The chemical problem at this site is to cover exposed leucine, isoleucine and proline side chains while satisfying the backbone groups and charged residues that lie among them. The target is a YlxR domain-containing protein from Meiothermus, and the binder is a 126-residue nanobody. Nothing here is measured: both the structures and the effects on binding are computed predictions.

Target sequence: MPGKHIPIRQCVACRTRRPKRELLRIVLGEAGPVIDPTGRRPGRGAYVCPDNPECWSEKKLRRFAGAKATELSQALRTLLEGLLPRPS

Starting nanobody: DVQLVESGGGLVQAGGSLRLSCAASGFTIDDYNMYWGRQAPGKGREWVSGILSIGGYTAYASSVKGRFTISRDNAKNTLYLQMNNLKPEDTALYYCVKVDYYILRGGNPRPEYAYWGQGTQVTVSS

Predicted complex (target, then binder):
Amino acid sequence: MPGKHIPIRQCVACRTRRPKRELLRIVLGEAGPVIDPTGRRPGRGAYVCPDNPECWSEKKLRRFAGAKATELSQALRTLLEGLLPRPS
Amino acid sequence: DVQLVESGGGLVQAGGSLRLSCAASGFTIDDYNMYWGRQAPGKGREWVSGILSIGGYTAYASSVKGRFTISRDNAKNTLYLQMNNLKPEDTALYYCVKVDYYILRGGNPRPEYAYWGQGTQVTVSS
């Protein structure tokens, strides 16, 4: 059994498979989407690339977020705009 | 028993540098989005710079980009803000913030369960 692997998730927008720690988790709550960087919010989660603005487009998010896609797209841009990949 | 303790502020001449520290306890800073904010007298709180838990991505307000650098030392559980080429308009109380998640308010991400430090004063003289 592979016991030590980095979990892989698929970005809901571009469908690229990446390690979970490279993706930003979004949870659909009853009041709408919640951006969950820790991954600890209960509920159904989906993942998006934090480093690809095409993945934050309303069009690509609509299958996941439905009527809330515009709101989610704006929030992701506000949170992630200007990000540069940097070694920590 | 979450605590955030800022230090490293002080009085500095314009053009000078300071390095702020935010020592965290009660949680592991690598697991959370962390940011620095500031509040100048008579003004509202301003977001300055953030570092994401995922990938270590960093972001900066346009007013400080190229002059300030956010970083963290996970072994010391400490967040840093290196401030170079300081200007009088950078004068403010600087504080660090821990964010658990964001809810949406009309397309604006609003942090929830944010914990705030007491802040460290930075005063830049001309």

Numbering is sequential along each chain and follows no antibody scheme. At the outset, CDR3 lays Tyr101, Tyr102 and Leu104 along the target strand from Pro33 to Ile35, and Gly107 and Pro109 against the target helix around Ala75. CDR1 sits by target Pro37 and Thr38, while CDR2 reaches target Pro50 and Leu83. Each trial modifies the working design, the best so far, and is judged against it.

Consider first Y102F with L104N, a pair predicted to worsen binding greatly. Binder Tyr102 pairs its backbone with target Ile35 and rests against target Pro37 and Leu79, while binder Leu104 fits between strand and helix. The variant cannot be placed reliably. A polar amide in that greasy gap is a plausible cause, but the lost tyrosine hydroxyl may also matter. The starting design stays.

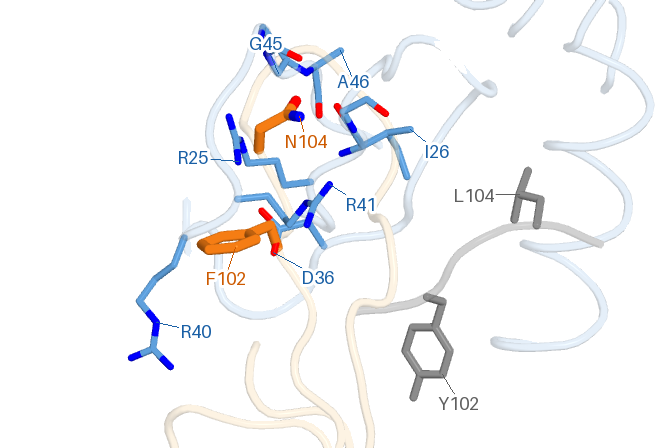
L104N and Y102F laid onto the earlier pose, with old side chains gray, new ones orange, and target residues including Arg25, Asp36 and Arg41 blue. These views use one predicted model apiece and draw its polar contacts as dashes; the description keeps to bonds found in a majority of the models.

Once N108H and E112I are introduced, the nanobody is predicted to bind more tightly. Binder position 108 trades a glancing contact with target Thr78 for one with Ala75, and position 112 has no lasting partner before or after. Nearby, the backbone of binder Gly107 gains a hydrogen bond to target Glu71, suggesting an indirect effect on CDR3. Neither substitution can be credited alone, and both are carried forward.

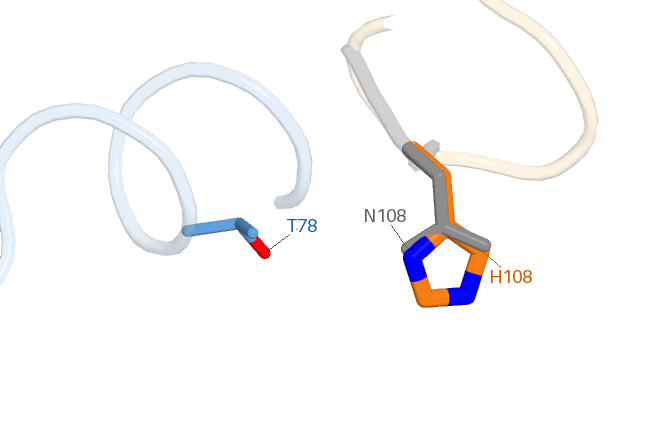
N108H beside target Thr78.

Following Y101P and Y102F, predicted affinity falls far below that of the working design. Binder Tyr101 lies against target Val34 and hydrogen bonds to Arg41; the variant has no dependable binding geometry. Proline removes that side chain and may distort the neighbouring backbone pairing with target Ile35, though its effect cannot be separated from Y102F. Neither is kept.

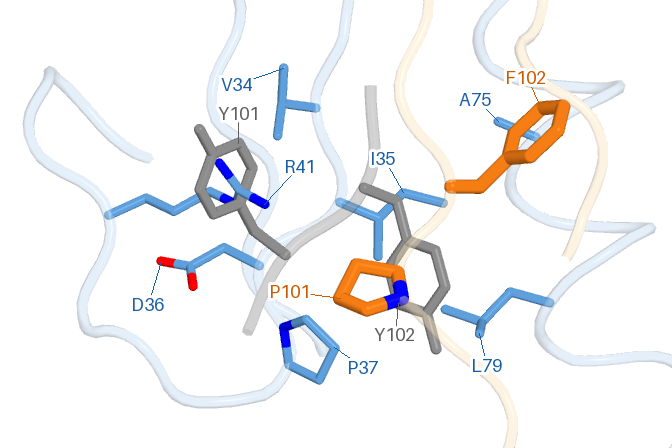
Y101P and Y102F with target Val34, Ile35, Pro37 and Arg41.

If Y101G is engineered into the binder, the target is expected to find it a looser partner. Glycine only grazes target Ile35, Pro37 and Arg41, giving up the ring's packing and hydrogen bond. Binder Tyr57 also loses target Leu83, and binder Gly107 its bond to target Glu71, so the disturbance seems to spread. Tyrosine is retained.

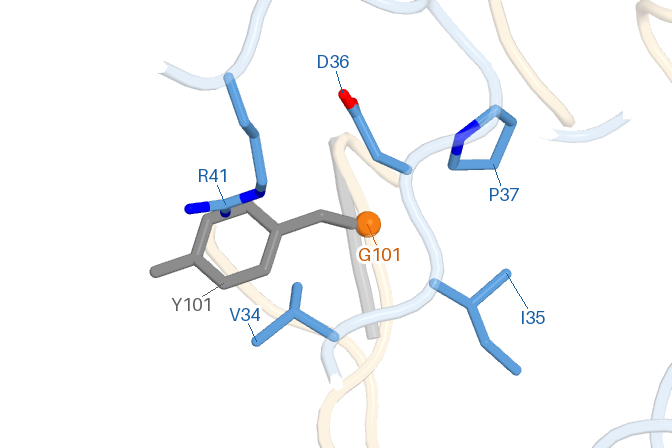
Y101G with target Val34 through Pro37 and Arg41.

Take I29L, which leaves computed binding about where it was. Neither isomer at this CDR1 position keeps contact with the target, so an exchange of similar hydrocarbons presumably goes unfelt at the interface. The working design keeps isoleucine.

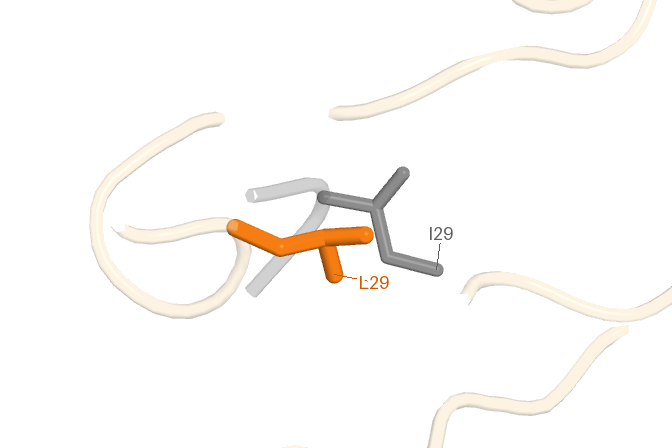
I29L, with no target residue near enough to draw.

With D100V, R105N and P109L in place, the modelled binder holds the target far more loosely. Binder Asp100 and Arg105 make only marginal contacts, whereas Pro109 sits on target Ala75 and Thr78. No convincing complex emerges afterwards. Losing proline's rigidity could unsettle CDR3, but so could removing two charges, and all three substitutions are dropped.

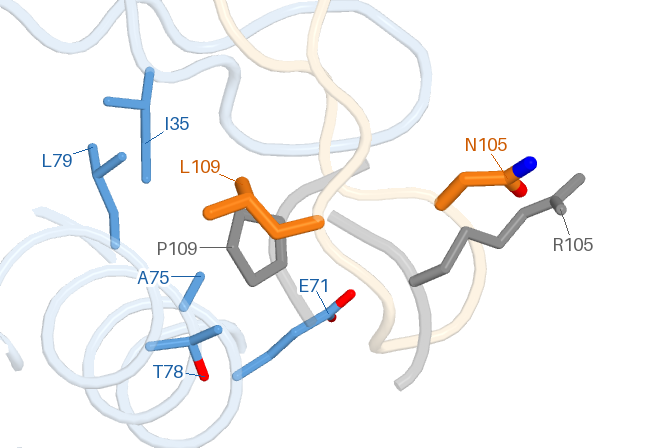
P109L and R105N near target Glu71, Ala75, Thr78 and Leu79.

Predicted affinity after N33V decreases sharply. Binder Asn33, in CDR1, lies against target Pro37, and with valine the nanobody's placement becomes uncertain. A hydrophobic side chain might seem suited to a proline ring, but this position may need polarity or have no room for branching near the backbone. Valine is rejected.

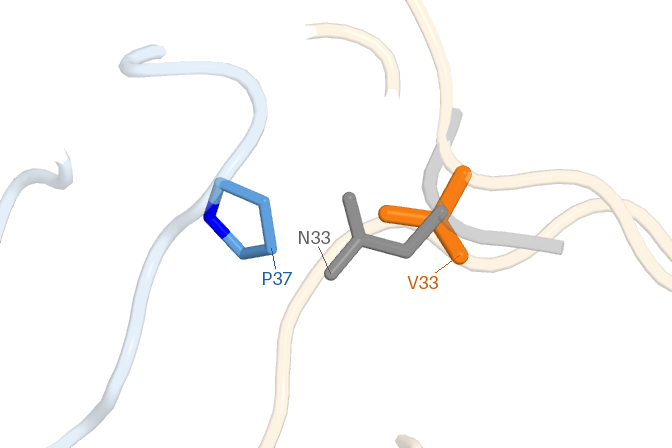
N33V beside target Pro37.

If Y102F and G107V are built in together, the target should, by prediction, find a much looser partner. Binder Gly107 uses its backbone to hydrogen bond to target Glu71 and Ala75, an approach that valine could obstruct. The variant has no trustworthy pose and is discarded. Y102F has now appeared in three poor variants, but never alone, so its own cost is unknown.

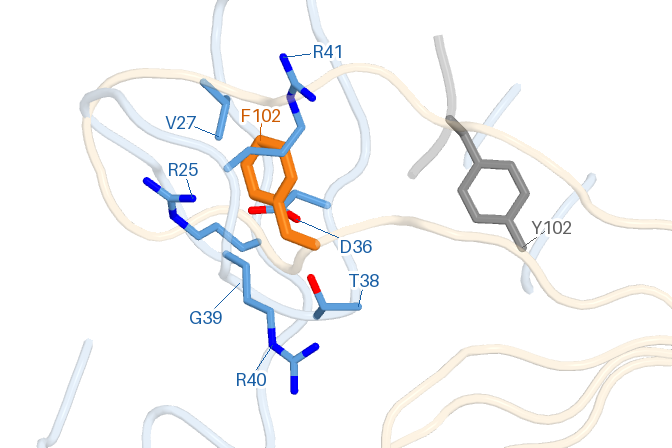
Y102F laid onto the earlier pose, with target residues including Arg25, Asp36, Arg40 and Arg41.

Consider G107R alone, which is predicted to worsen binding. Arginine leans on target Gln74, but both of glycine's backbone hydrogen bonds disappear, as does the bond from binder Tyr32 to target Arg40. A side chain here probably keeps the loop from settling against the helix. Glycine stays.

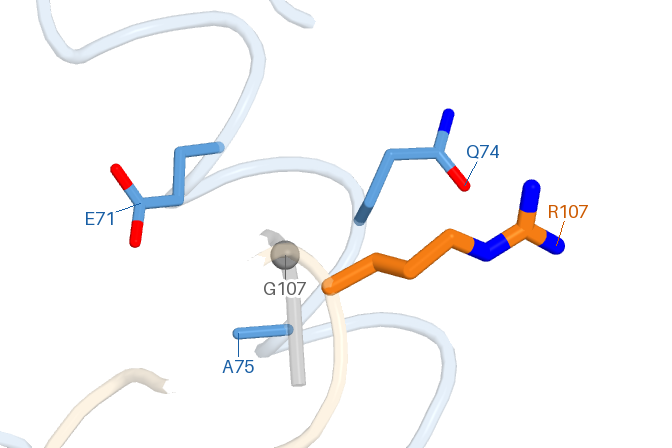
G107R with target Glu71, Gln74 and Ala75.

Once Y57P, Y101G and R110Y are made together, the nanobody is predicted to bind far more tightly. The pose shifts. Binder position 57 leaves target Pro50, Asp51 and Leu83, and as proline rests on target Glu81 and Gly82. Binder Tyr110 meets target Arg86, where the old arginine had no regular partner, and binder Gly101 again makes little contact. Binder Tyr35 now covers target Leu84 and Pro85, and framework Trp47 also reaches that leucine.

This new hydrophobic packing on the target's C-terminal tail plausibly explains the gain, although no single substitution can claim it. Y101G was unfavourable alone, yet it belongs to a favourable combination. All three enter the working design.

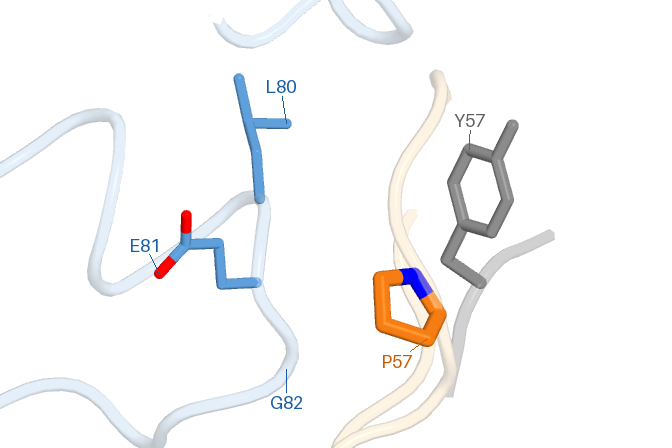
Y57P, with the old binder laid onto the new pose, beside target Leu80, Glu81 and Gly82.

Following G55L and P57L, computed affinity drops steeply. Binder Gly55 skims target Pro50, and binder Pro57 fits against target Glu81 and Gly82. With two leucines, no well-defined complex is found. Added bulk or altered backbone preferences could reshape this CDR2 turn, and the pair is set aside.

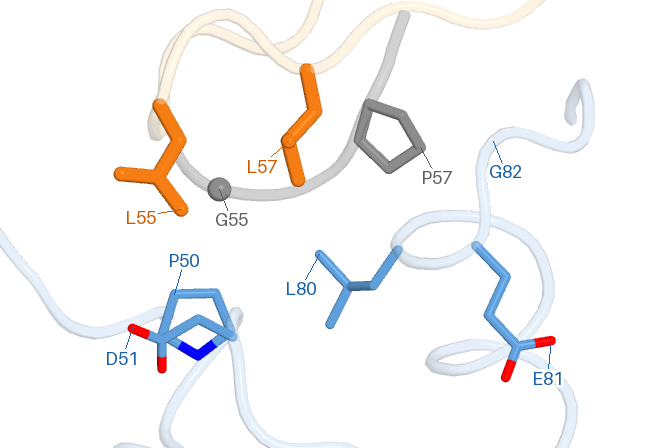
P57L and G55L laid onto the earlier pose, near target Pro50, Asp51, Glu81 and Gly82.

If Y32W, T58V and I103E are introduced, the target is expected to find the binder a far weaker partner. Binder Tyr32 rests on target Thr38, while binder Thr58 and Ile103 only brush the surface. The variant cannot be positioned with confidence, leaving open whether the larger ring, the lost threonine hydroxyl or the new charge matters most. None is kept.

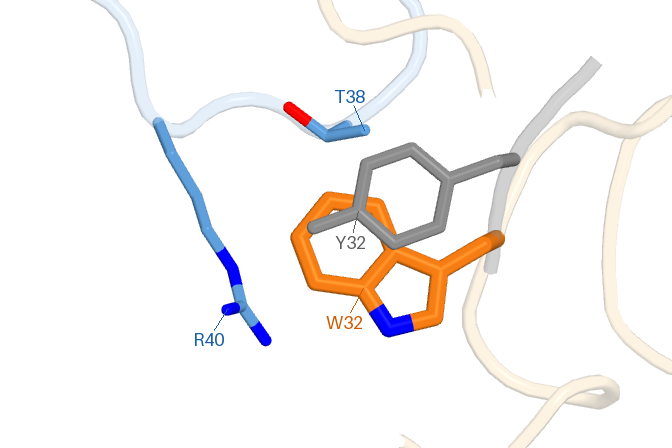
Y32W with target Thr38 and Arg40.

Now take N33D, which improves predicted binding. Aspartate lies against target Pro37 just as asparagine did, and binder Tyr113 gains packing on target Arg41. The local contact does not explain the improvement. Unlike valine, aspartate preserves asparagine's shape and polar character, and its charge may suit an arginine-rich target. It joins the working design.

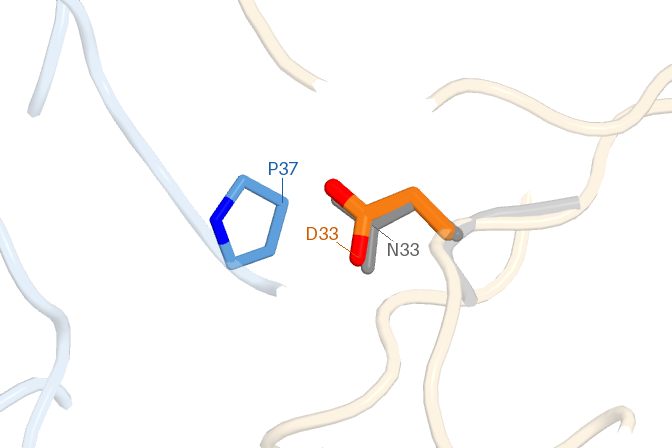
N33D beside target Pro37.

With I112T in place, the modelled nanobody binds about as before. Isoleucine only grazes target Val34 and Arg41, whereas threonine packs against that arginine and hydrogen bonds to it. Binder Asp100 gains a salt bridge to the same arginine, and binder Pro111 reaches target Ser88, but binder Tyr113 loses its hold on target Arg41. The exchanges apparently cancel, and isoleucine stays.

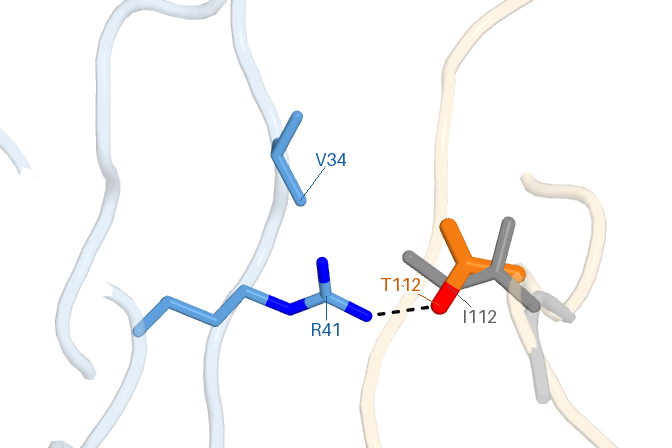
I112T with target Val34 and Arg41.

Predicted affinity following L52W and A59L decreases greatly. At binder position 52, tryptophan extends the contact with target Leu79 to Leu24, Pro37 and Leu80, while leucine at 59 keeps target Gly82 and Leu84 but loses Leu83. Binder Pro57 slips from target Glu81 to Leu80, and binder Asp100 gains a salt bridge to target Arg41 while approaching the like charge of target Asp36. The extra bulk may push CDR2 out of a better fit. Both substitutions are dropped.

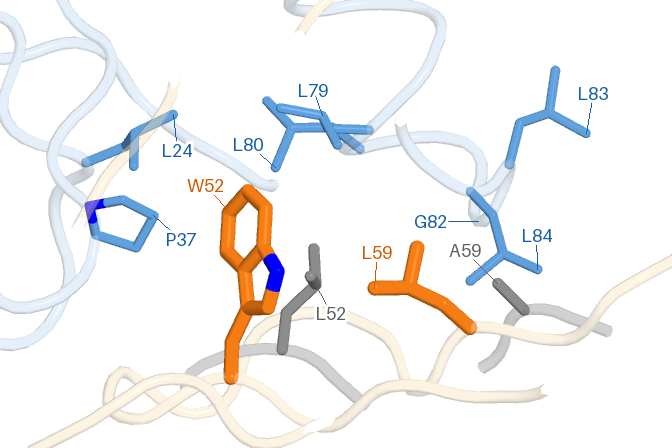
A59L and L52W among target residues including Leu24, Pro37, Leu79, Leu83 and Leu84.

If D33E, T58I and Y102P are engineered in, the prediction is a much looser partner for the target. No reliable pose remains. Proline lacks both the ring that binder Tyr102 sets against target Ile35, Pro37, Leu79 and Pro85 and an amide hydrogen for backbone pairing. That makes it a natural suspect, though the other two substitutions may contribute. The working design is unchanged.

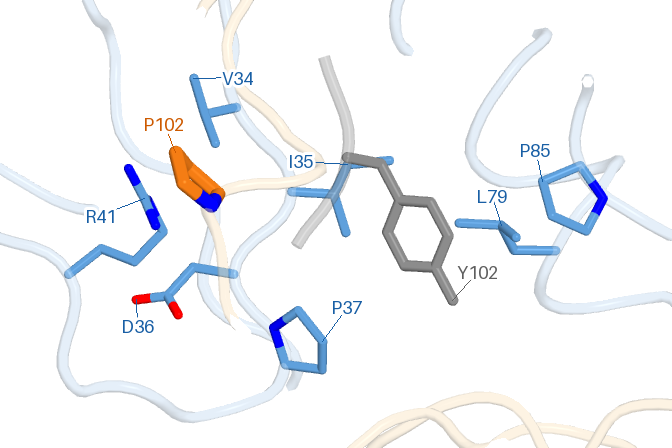
Y102P laid onto the earlier pose, with target residues including Ile35, Pro37, Leu79 and Pro85.

Consider Y110K, which is computed to worsen binding severely. Binder Tyr110 lies against target Arg86, whereas lysine merely brushes target Ser88. Binder His108 loses its hydrogen bond to that arginine, and binder Trp47 and Pro57 lose target Pro85 and Glu81, respectively. A positive charge probably suits this neighbour poorly compared with an aromatic ring, so tyrosine stays.

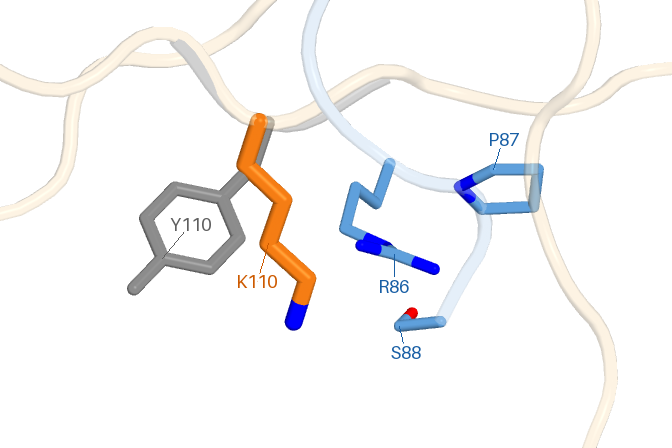
Y110K with target Arg86, Pro87 and Ser88.

The best design overall carries N33D, Y57P, Y101G, N108H, R110Y and E112I. It is predicted to bind far better than the start, and its interface is modelled with confidence.

Final nanobody: DVQLVESGGGLVQAGGSLRLSCAASGFTIDDYDMYWGRQAPGKGREWVSGILSIGGPTAYASSVKGRFTISRDNAKNTLYLQMNNLKPEDTALYYCVKVDGYILRGGHPYPIYAYWGQGTQVTVSS

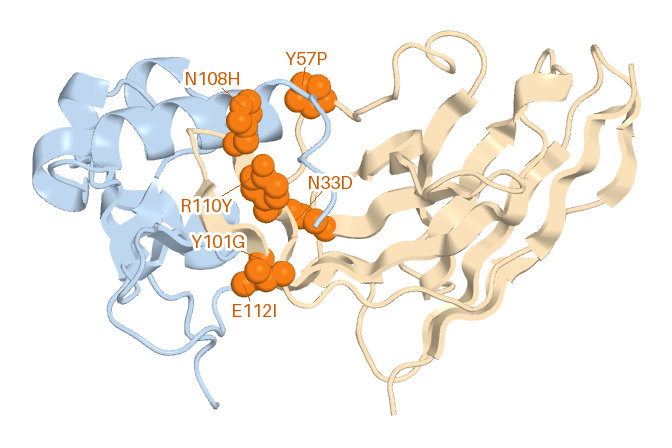
The whole final complex, with the target pale blue, the binder pale orange and side chains that differ from the start as orange spheres.

The predictions favour a binder that spans the target's strand and helix while also holding its tail. In CDR3, Tyr102 supplies an aromatic ring and backbone pairing with target Ile35, Leu104 provides hydrophobic packing between strand and helix, and Gly107 and Pro109 fit closely at target Ala75. Of these, only the preference for glycine is supported by a single substitution. Along the tail, the favoured arrangement puts binder Tyr35 and Trp47 on target Leu84 and Pro85, binder His108 and Tyr110 on target Arg86, and compact binder Pro57 and Ala59 where the helix ends. In CDR1, a short acidic side chain is preferred at 33, while Asp31 and Tyr32 engage target Arg40.

The predictions argue against valine at binder position 33, a bulky residue at 107 and lysine at 110. Less directly, since these changes came in combinations, they disfavour enlarging CDR2 side chains, making 104 polar, or placing proline at 101 or 102. Tyrosine at 101 helps in the original pose but is absent from the better one that grips the tail, so the value of a side chain here appears to depend on how the whole binder sits.